Engineer: The target is a DUF4440 domain-containing protein from Bacteroidota, with this sequence: MKKVLKLLLVFLILISTEAHTQTKSKEIMEADKIAIEKSQILAVTRQFTKLMIDRDITGLNKIVDLNFTLTHITGYVQSKEEWFSEIDKESMKYYSYEEVKTAVTIDGDKAIFTGQNLLDARIWGTRNNWRLQQTMNLEKRNGNWIILKSVASVF

The starting design is an 82-residue minibinder: ETKYERLYRELLEAIDRLGSALNDGADPGVIRRLSRELARQARLAKKEYLRVKPGLSKREQSFFYIAEMAAQHLMDLAAKVN

Predicted starting complex, target first:
Amino acid sequence: MKKVLKLLLVFLILISTEAHTQTKSKEIMEADKIAIEKSQILAVTRQFTKLMIDRDITGLNKIVDLNFTLTHITGYVQSKEEWFSEIDKESMKYYSYEEVKTAVTIDGDKAIFTGQNLLDARIWGTRNNWRLQQTMNLEKRNGNWIILKSVASVF
Amino acid sequence: ETKYERLYRELLEAIDRLGSALNDGADPGVIRRLSRELARQARLAKKEYLRVKPGLSKREQSFFYIAEMAAQHLMDLAAKVN
């Protein structure tokens, strides 16, 4: 009886140790995946801003949704085609930006990015250093994060 | 060119002058003078904007809102220089 009890305790310890190790390994892999995905989202949102400044409409079209919209701080909503036309005509011209703060929230294949920037831009003829928060909804498609919309507010 | 279109353009020019002076680190007296001119142009443009606003599209109203925000922002910055 004393030997059987010791064998049972060792077996229970081995089972518990193996289960703990598997759970910890899975948690580490999930944290690494989230960190990688956050890095990818930051890269694509920074690429979005760089492409705006460079007036690269072709590049922008590759990273945004077919039905992408931009909402200005006024509440005016532009279609992708209207916004691209304004970039091309320079009625909206972006010169530089300074990133102040970012945050990313991921839920499966969906994400929300917020970025607070000091943006040097001429918007509808008005040049200013704008303090703008961009809130972007993203969706992961075929391994790539695509920007669905961008909503501007002041901060 | 309508009265509103002229006043809006003159407002944008006043915005650009003060903005450039602030960026270039101009003498505080110049900045104060340009800020007063911007304030005058903003008041004139606002009065005419309100008169014509019922005939403006939402897009056109957004143009003025953006200019008004920038004018206020720049005048606030100018006040800190002195």

How does it sit on the target?

Analyst: Every structure and binding outcome here is a computer prediction, with nothing measured. The binder uses two helices. On helix 1, Tyr8 hydrogen-bonds to the backbone of target Trp124, Leu12 and Ile15 lie against the target's Gly125–Thr126 stretch, and Asp16 forms a salt bridge with target Arg122.

On helix 3, Arg59 pairs with target Glu82 and Glu86, Ser62 hydrogen-bonds to target Thr74, and His73 to target Asn128. The binder's Phe63, Tyr65, Ile66, Met69 and Ala70 cover a largely nonpolar target patch that includes Ile73, Thr74, Trp124 and Trp130.

Engineer: What happens with tryptophan in place of Tyr8 and threonine in place of Ala70 on the binder?

Analyst: Predicted affinity falls sharply. Tyr8 has its backbone hydrogen bond, and Ala70 rests against target Asn128 and Trp130. Both replacements are bigger and might crowd the interface, but the variant has no reliable placement, and neither mutation can be blamed alone. The starting design remains the current lead.

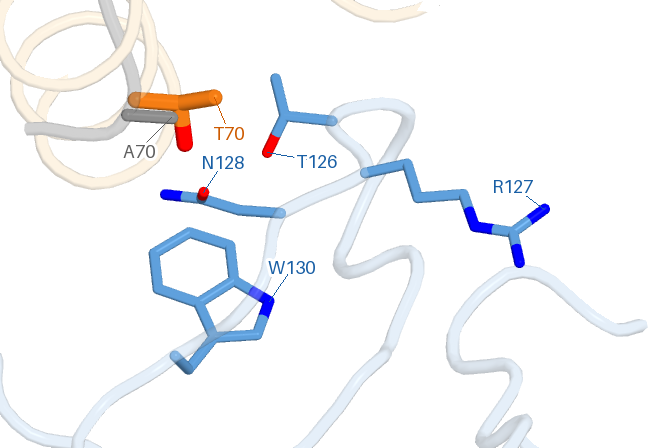
Threonine in place of binder Ala70 near target Asn128 and Trp130, with the old side chain gray, the new one orange and target residues blue. Only one of the repeated predictions is pictured each time, with dashes for its possible hydrogen bonds; only those that persist from model to model count as bonds in the text.

Engineer: And aspartate in place of Arg59?

Analyst: That is predicted to be strongly deleterious. The arginine lies along target Tyr76 and offers a positive charge to the target's two glutamates. Where aspartate would settle is uncertain, but a short, negative side chain would presumably trade that attraction for repulsion.

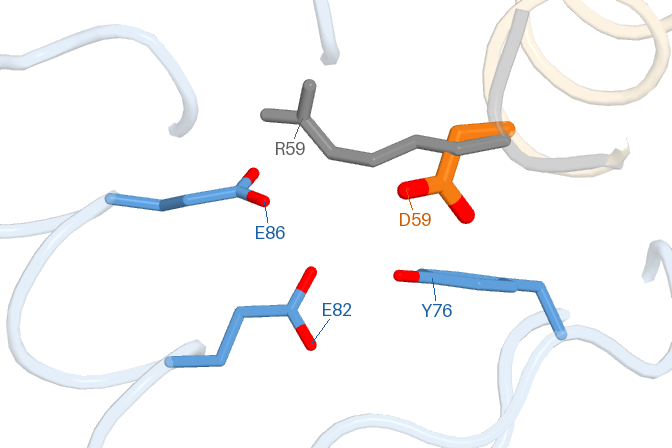
Aspartate in place of binder Arg59, overlaid on the starting pose beside target Tyr76, Glu82 and Glu86.

Engineer: Further along helix 3, what about glycine in place of Ala67?

Analyst: It is expected to hurt badly. Ala67 only grazes target Thr126, and the variant has no dependable pose, so contacts don't explain the drop. One possibility is that glycine, with its flexible backbone, loosens the helix at this point.

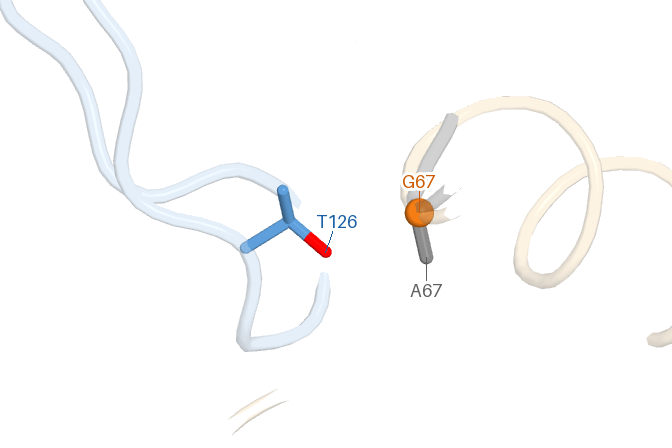
Glycine in place of binder Ala67, superimposed on the starting pose near target Thr126.

Engineer: The next step combines arginine in place of Ile66 with leucine in place of Ala70. How does it fare?

Analyst: It is predicted to bind far more weakly. Ile66 sits at the heart of the interface, touching target Ile73, Thr74, Ile123, Trp124, Thr126 and Trp130. Burying a charge there could be costly, and leucine may not fit the alanine's space. The new contacts are unresolved, and the two effects can't be separated.

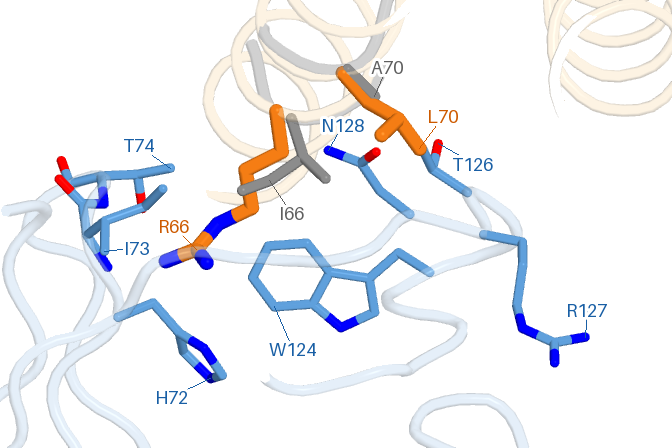
Arginine in place of binder Ile66 and leucine in place of Ala70, overlaid on the starting pose near target Ile73, Trp124 and Asn128.

Engineer: What does methionine in place of Arg59 do?

Analyst: Predicted affinity falls a long way, and the binder can't be placed with confidence. Methionine is long and flexible like arginine but cannot form salt bridges with target Glu82 and Glu86. Since a neutral residue also fares poorly, the positive charge itself seems to matter.

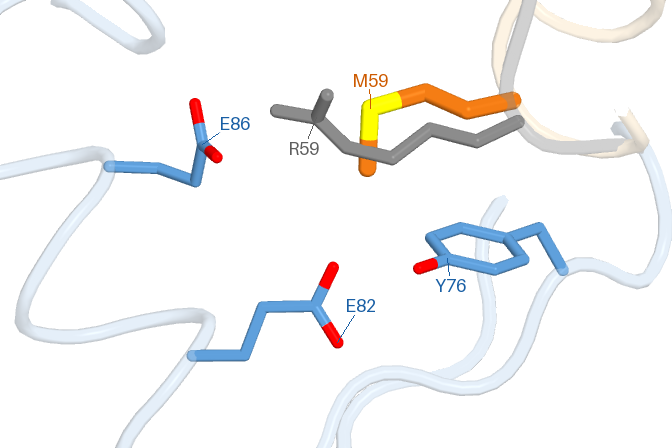
Methionine in place of binder Arg59, with target Tyr76, Glu82 and Glu86.

Engineer: Over on helix 1, how about tyrosine in place of Asn23?

Analyst: The mutation is predicted to be very harmful. Asn23 makes only glancing contact with target Asn129, and no trustworthy arrangement emerges for the tyrosine. A large ring might obstruct the approach, though the contacts give no clear reason.

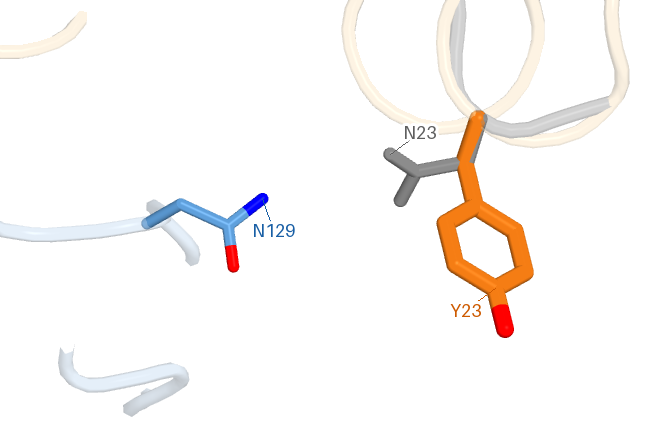
Tyrosine in place of binder Asn23, laid over the starting pose near target Asn129.

Engineer: Suppose the binder has tyrosine in place of Phe63 and leucine in place of Ala70?

Analyst: That pair is expected to hurt greatly. Phe63 leans on target Trp124, and tyrosine would add a polar hydroxyl nearby. Leucine would add bulk beside target Asn128 and Trp130. Either could be responsible, and there is no firm pose to consult.

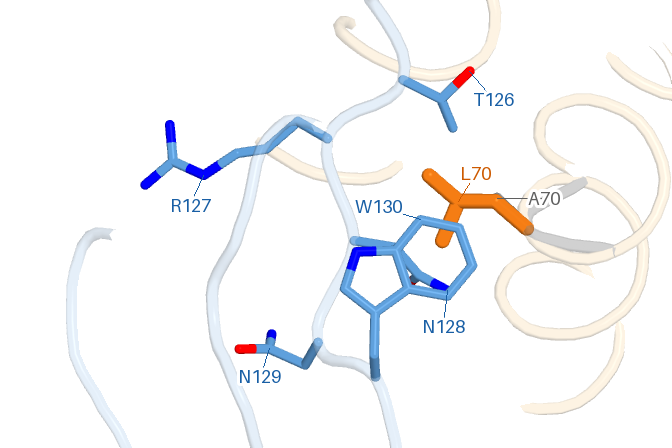
Leucine in place of binder Ala70, superimposed on the starting pose by target Asn128, Asn129 and Trp130.

Engineer: What happens with proline in place of Ser62?

Analyst: Predicted affinity falls by a wide margin. Ser62 hydrogen-bonds to target Thr74 and nestles against that residue and target Trp124. Proline's contacts can't be established, but it has no hydroxyl to offer, and it may also kink helix 3 where it meets the target.

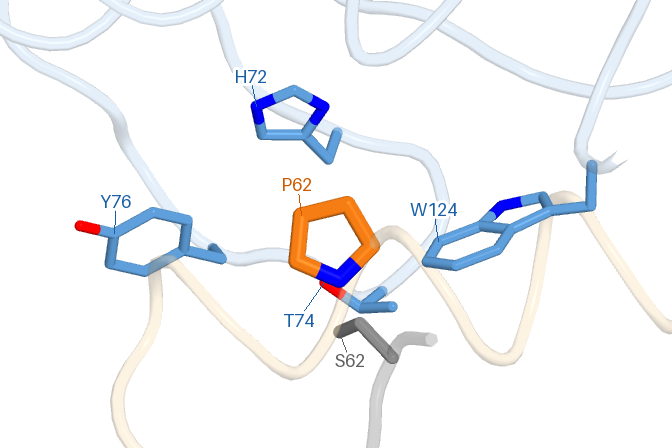
Proline in place of binder Ser62, near target His72, Thr74, Tyr76 and Trp124.

Engineer: And histidine in place of Asn23, with leucine in place of Ala70?

Analyst: This variant is predicted to bind much more weakly, so the starting design is still the current lead. The original residues face target Asn129, Asn128 and Trp130, while their replacements have no settled contacts. Every enlargement of Ala70 so far accompanies a large loss, which suggests limited room, although each comes with a second mutation.

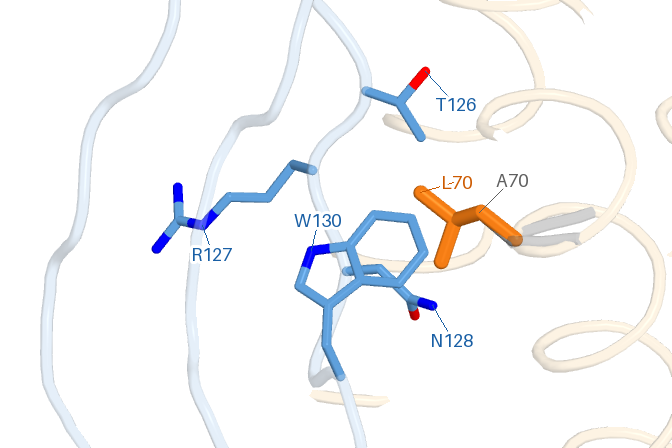
Leucine in place of binder Ala70, overlaid on the starting pose near target Thr126, Asn128 and Trp130.

Engineer: What about glycine in place of Ala70?

Analyst: Predicted affinity rises sharply, and this becomes the current lead. Alanine's packing against target Asn128 and Trp130 gives way to a hydrogen bond from the glycine backbone to that asparagine. Removing the methyl group probably lets the helix come closer. That apparently outweighs both glycine's flexibility and the contacts that binder Leu12 and Ile66 lose with target Thr126.

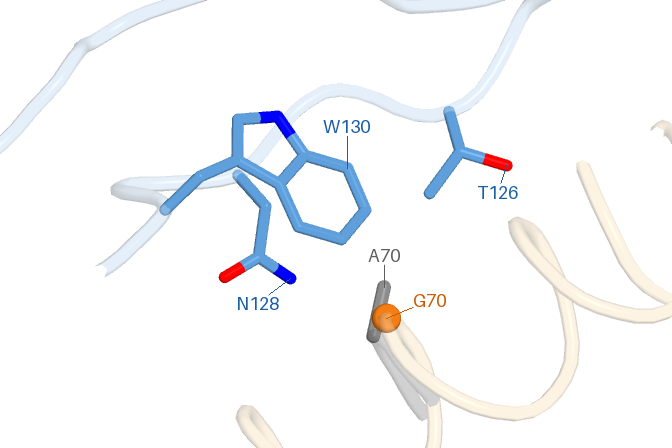
Glycine in place of binder Ala70, with target Thr126, Asn128 and Trp130.

Engineer: With Gly70 carried forward, what comes of serine in place of Leu12?

Analyst: It is predicted to be neutral. Leucine rests on target Gly125, whereas serine only brushes it, so the leucine's bulk seems to contribute little. The current lead keeps Leu12.

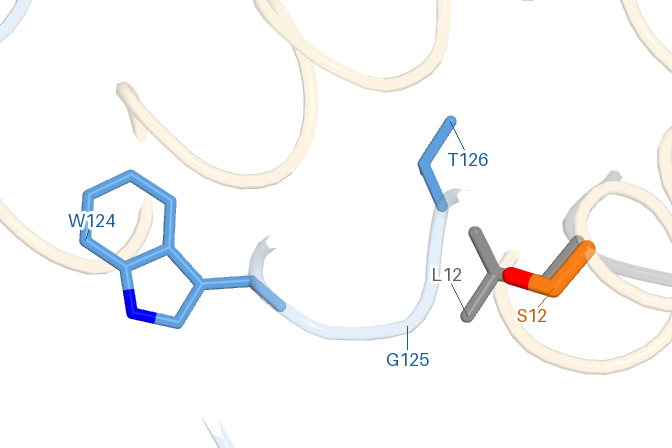
Serine in place of binder Leu12, near target Trp124, Gly125 and Thr126.

Engineer: How about asparagine in place of Leu12, together with proline in place of Lys58?

Analyst: The pair is predicted to be beneficial, and both join the current lead. Asn12 keeps the contact with target Gly125 and adds packing and a hydrogen bond with target Thr126. Pro58 sits against target Tyr76, which lysine hardly reaches, and proline is often tolerated near the start of a helix. Either mutation or both may supply the gain.

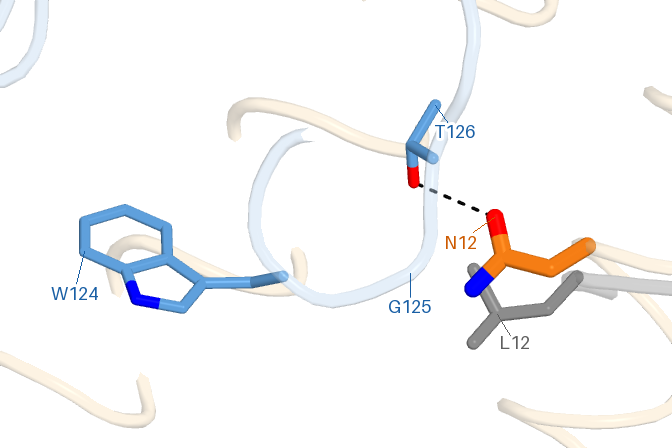
Asparagine in place of binder Leu12, near target Trp124, Gly125 and Thr126.

Engineer: What is the effect of methionine in place of Ser62?

Analyst: It is predicted to be highly deleterious, so serine stays. Methionine still touches target Thr74 and Trp124 and also reaches target His72 and Tyr76, but the hydrogen bond to Thr74 is gone. Together with the proline result at this position, this suggests that a small hydrogen-bonding side chain matters more here than broader contact.

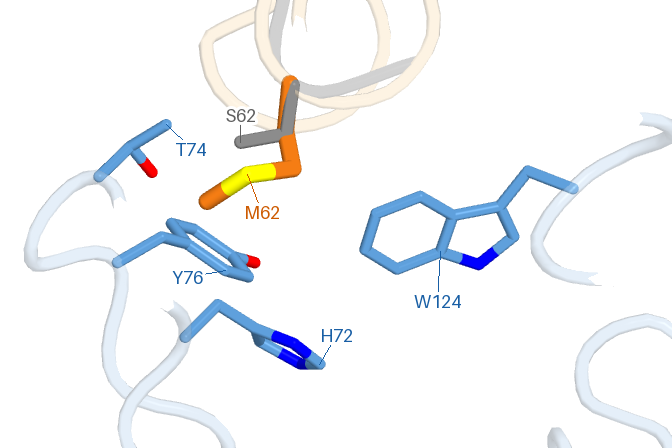
Methionine in place of binder Ser62, among target His72, Thr74, Tyr76 and Trp124.

Engineer: And serine in place of Asn12, with methionine in place of Arg59?

Analyst: Predicted affinity falls steeply, and neither is kept. In the current lead, Asn12 hydrogen-bonds to target Thr126 and Arg59 pairs with target Glu86. The variant's placement is unreliable, but serine may be too short for the first interaction, and methionine lacks the charge for the second.

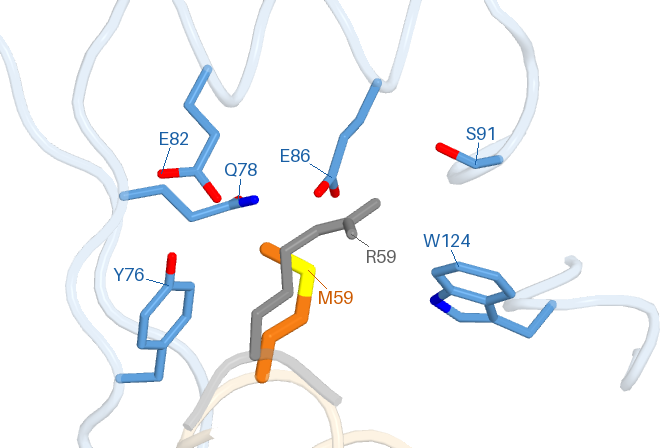
Methionine in place of binder Arg59, near target Tyr76, Glu86 and Trp124.

Engineer: What if methionine in place of Arg59 comes with serine in place of Met69?

Analyst: That step is expected to hurt, and the current lead stands. Met59 keeps the contact with target Tyr76 but loses the salt bridge to target Glu86. Met69 lies against target Ile73 and Trp130, while serine makes no lasting contact. Lost charge pairing and lost nonpolar packing could both contribute.

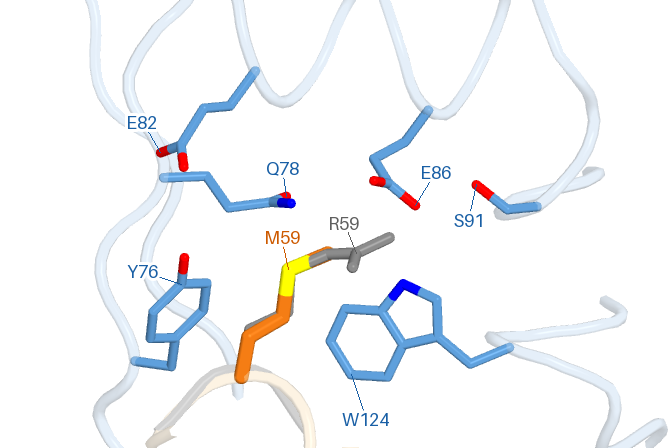
Methionine in place of binder Arg59, shown with target Tyr76, Glu82 and Glu86.

Engineer: How does the design do with aspartate in place of Ser20 and alanine in place of Phe63?

Analyst: It is predicted to bind more tightly, and both mutations are kept. Neither serine nor aspartate at position 20, on helix 1, holds a steady contact with the target. Ala63 still touches target Trp124, and binder Arg59 now reaches that tryptophan too. Removing the phenyl ring may make room for the arginine, but an indirect effect of Asp20 can't be excluded.

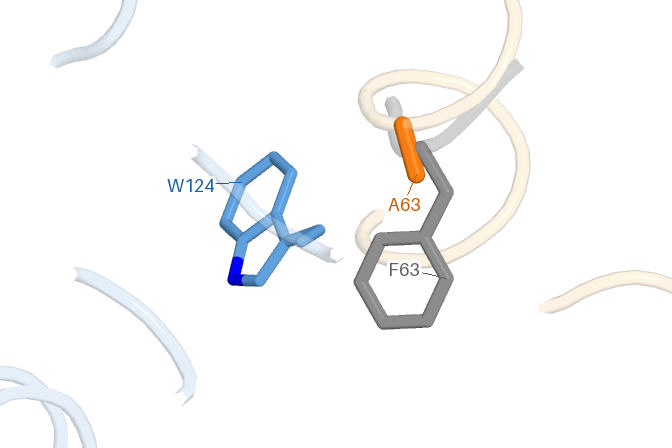
Alanine in place of binder Phe63, beside target Trp124.

Engineer: Which design comes out best overall?

Analyst: The one carrying Asn12, Asp20, Pro58, Ala63 and Gly70. It has a confidently modelled interface and is predicted to bind far more tightly than the start: ETKYERLYRELNEAIDRLGDALNDGADPGVIRRLSRELARQARLAKKEYLRVKPGLSPREQSAFYIAEMGAQHLMDLAAKVN

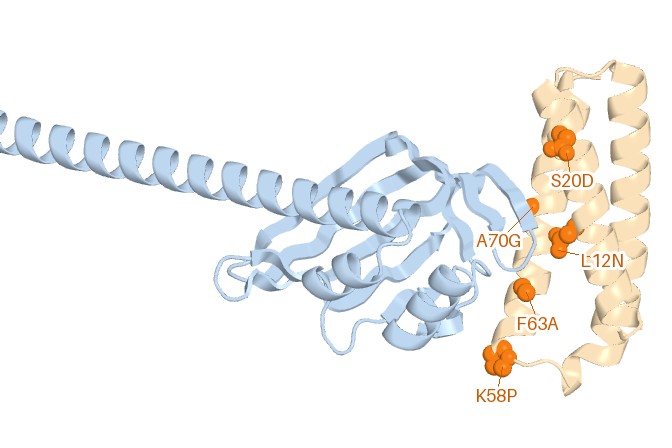
The whole final complex, with the target pale blue, the binder pale orange and side chains that differ from the start as orange spheres.

Engineer: So what does this target want from a binder?

Analyst: The predictions favor a close-fitting helix 3, with glycine at 70 against target Asn128, serine at 62 bonding to target Thr74, and positively charged arginine at 59 near target Glu86. Single mutations support all three, as well as keeping Ala67 and Asn23.

With less direct evidence, they favor nonpolar Ile66 and Met69 over target Ile73 and Trp130, a small residue at 63 beside target Trp124, asparagine at 12 for target Thr126, and proline at 58 against target Tyr76. The binder's Tyr8, Asp16 and His73 keep their polar contacts in the best design.

They disfavor removing or reversing the charge at 59, proline or methionine at 62, glycine at 67 and tyrosine at 23, and probably also a charge at 66 or added bulk at 70.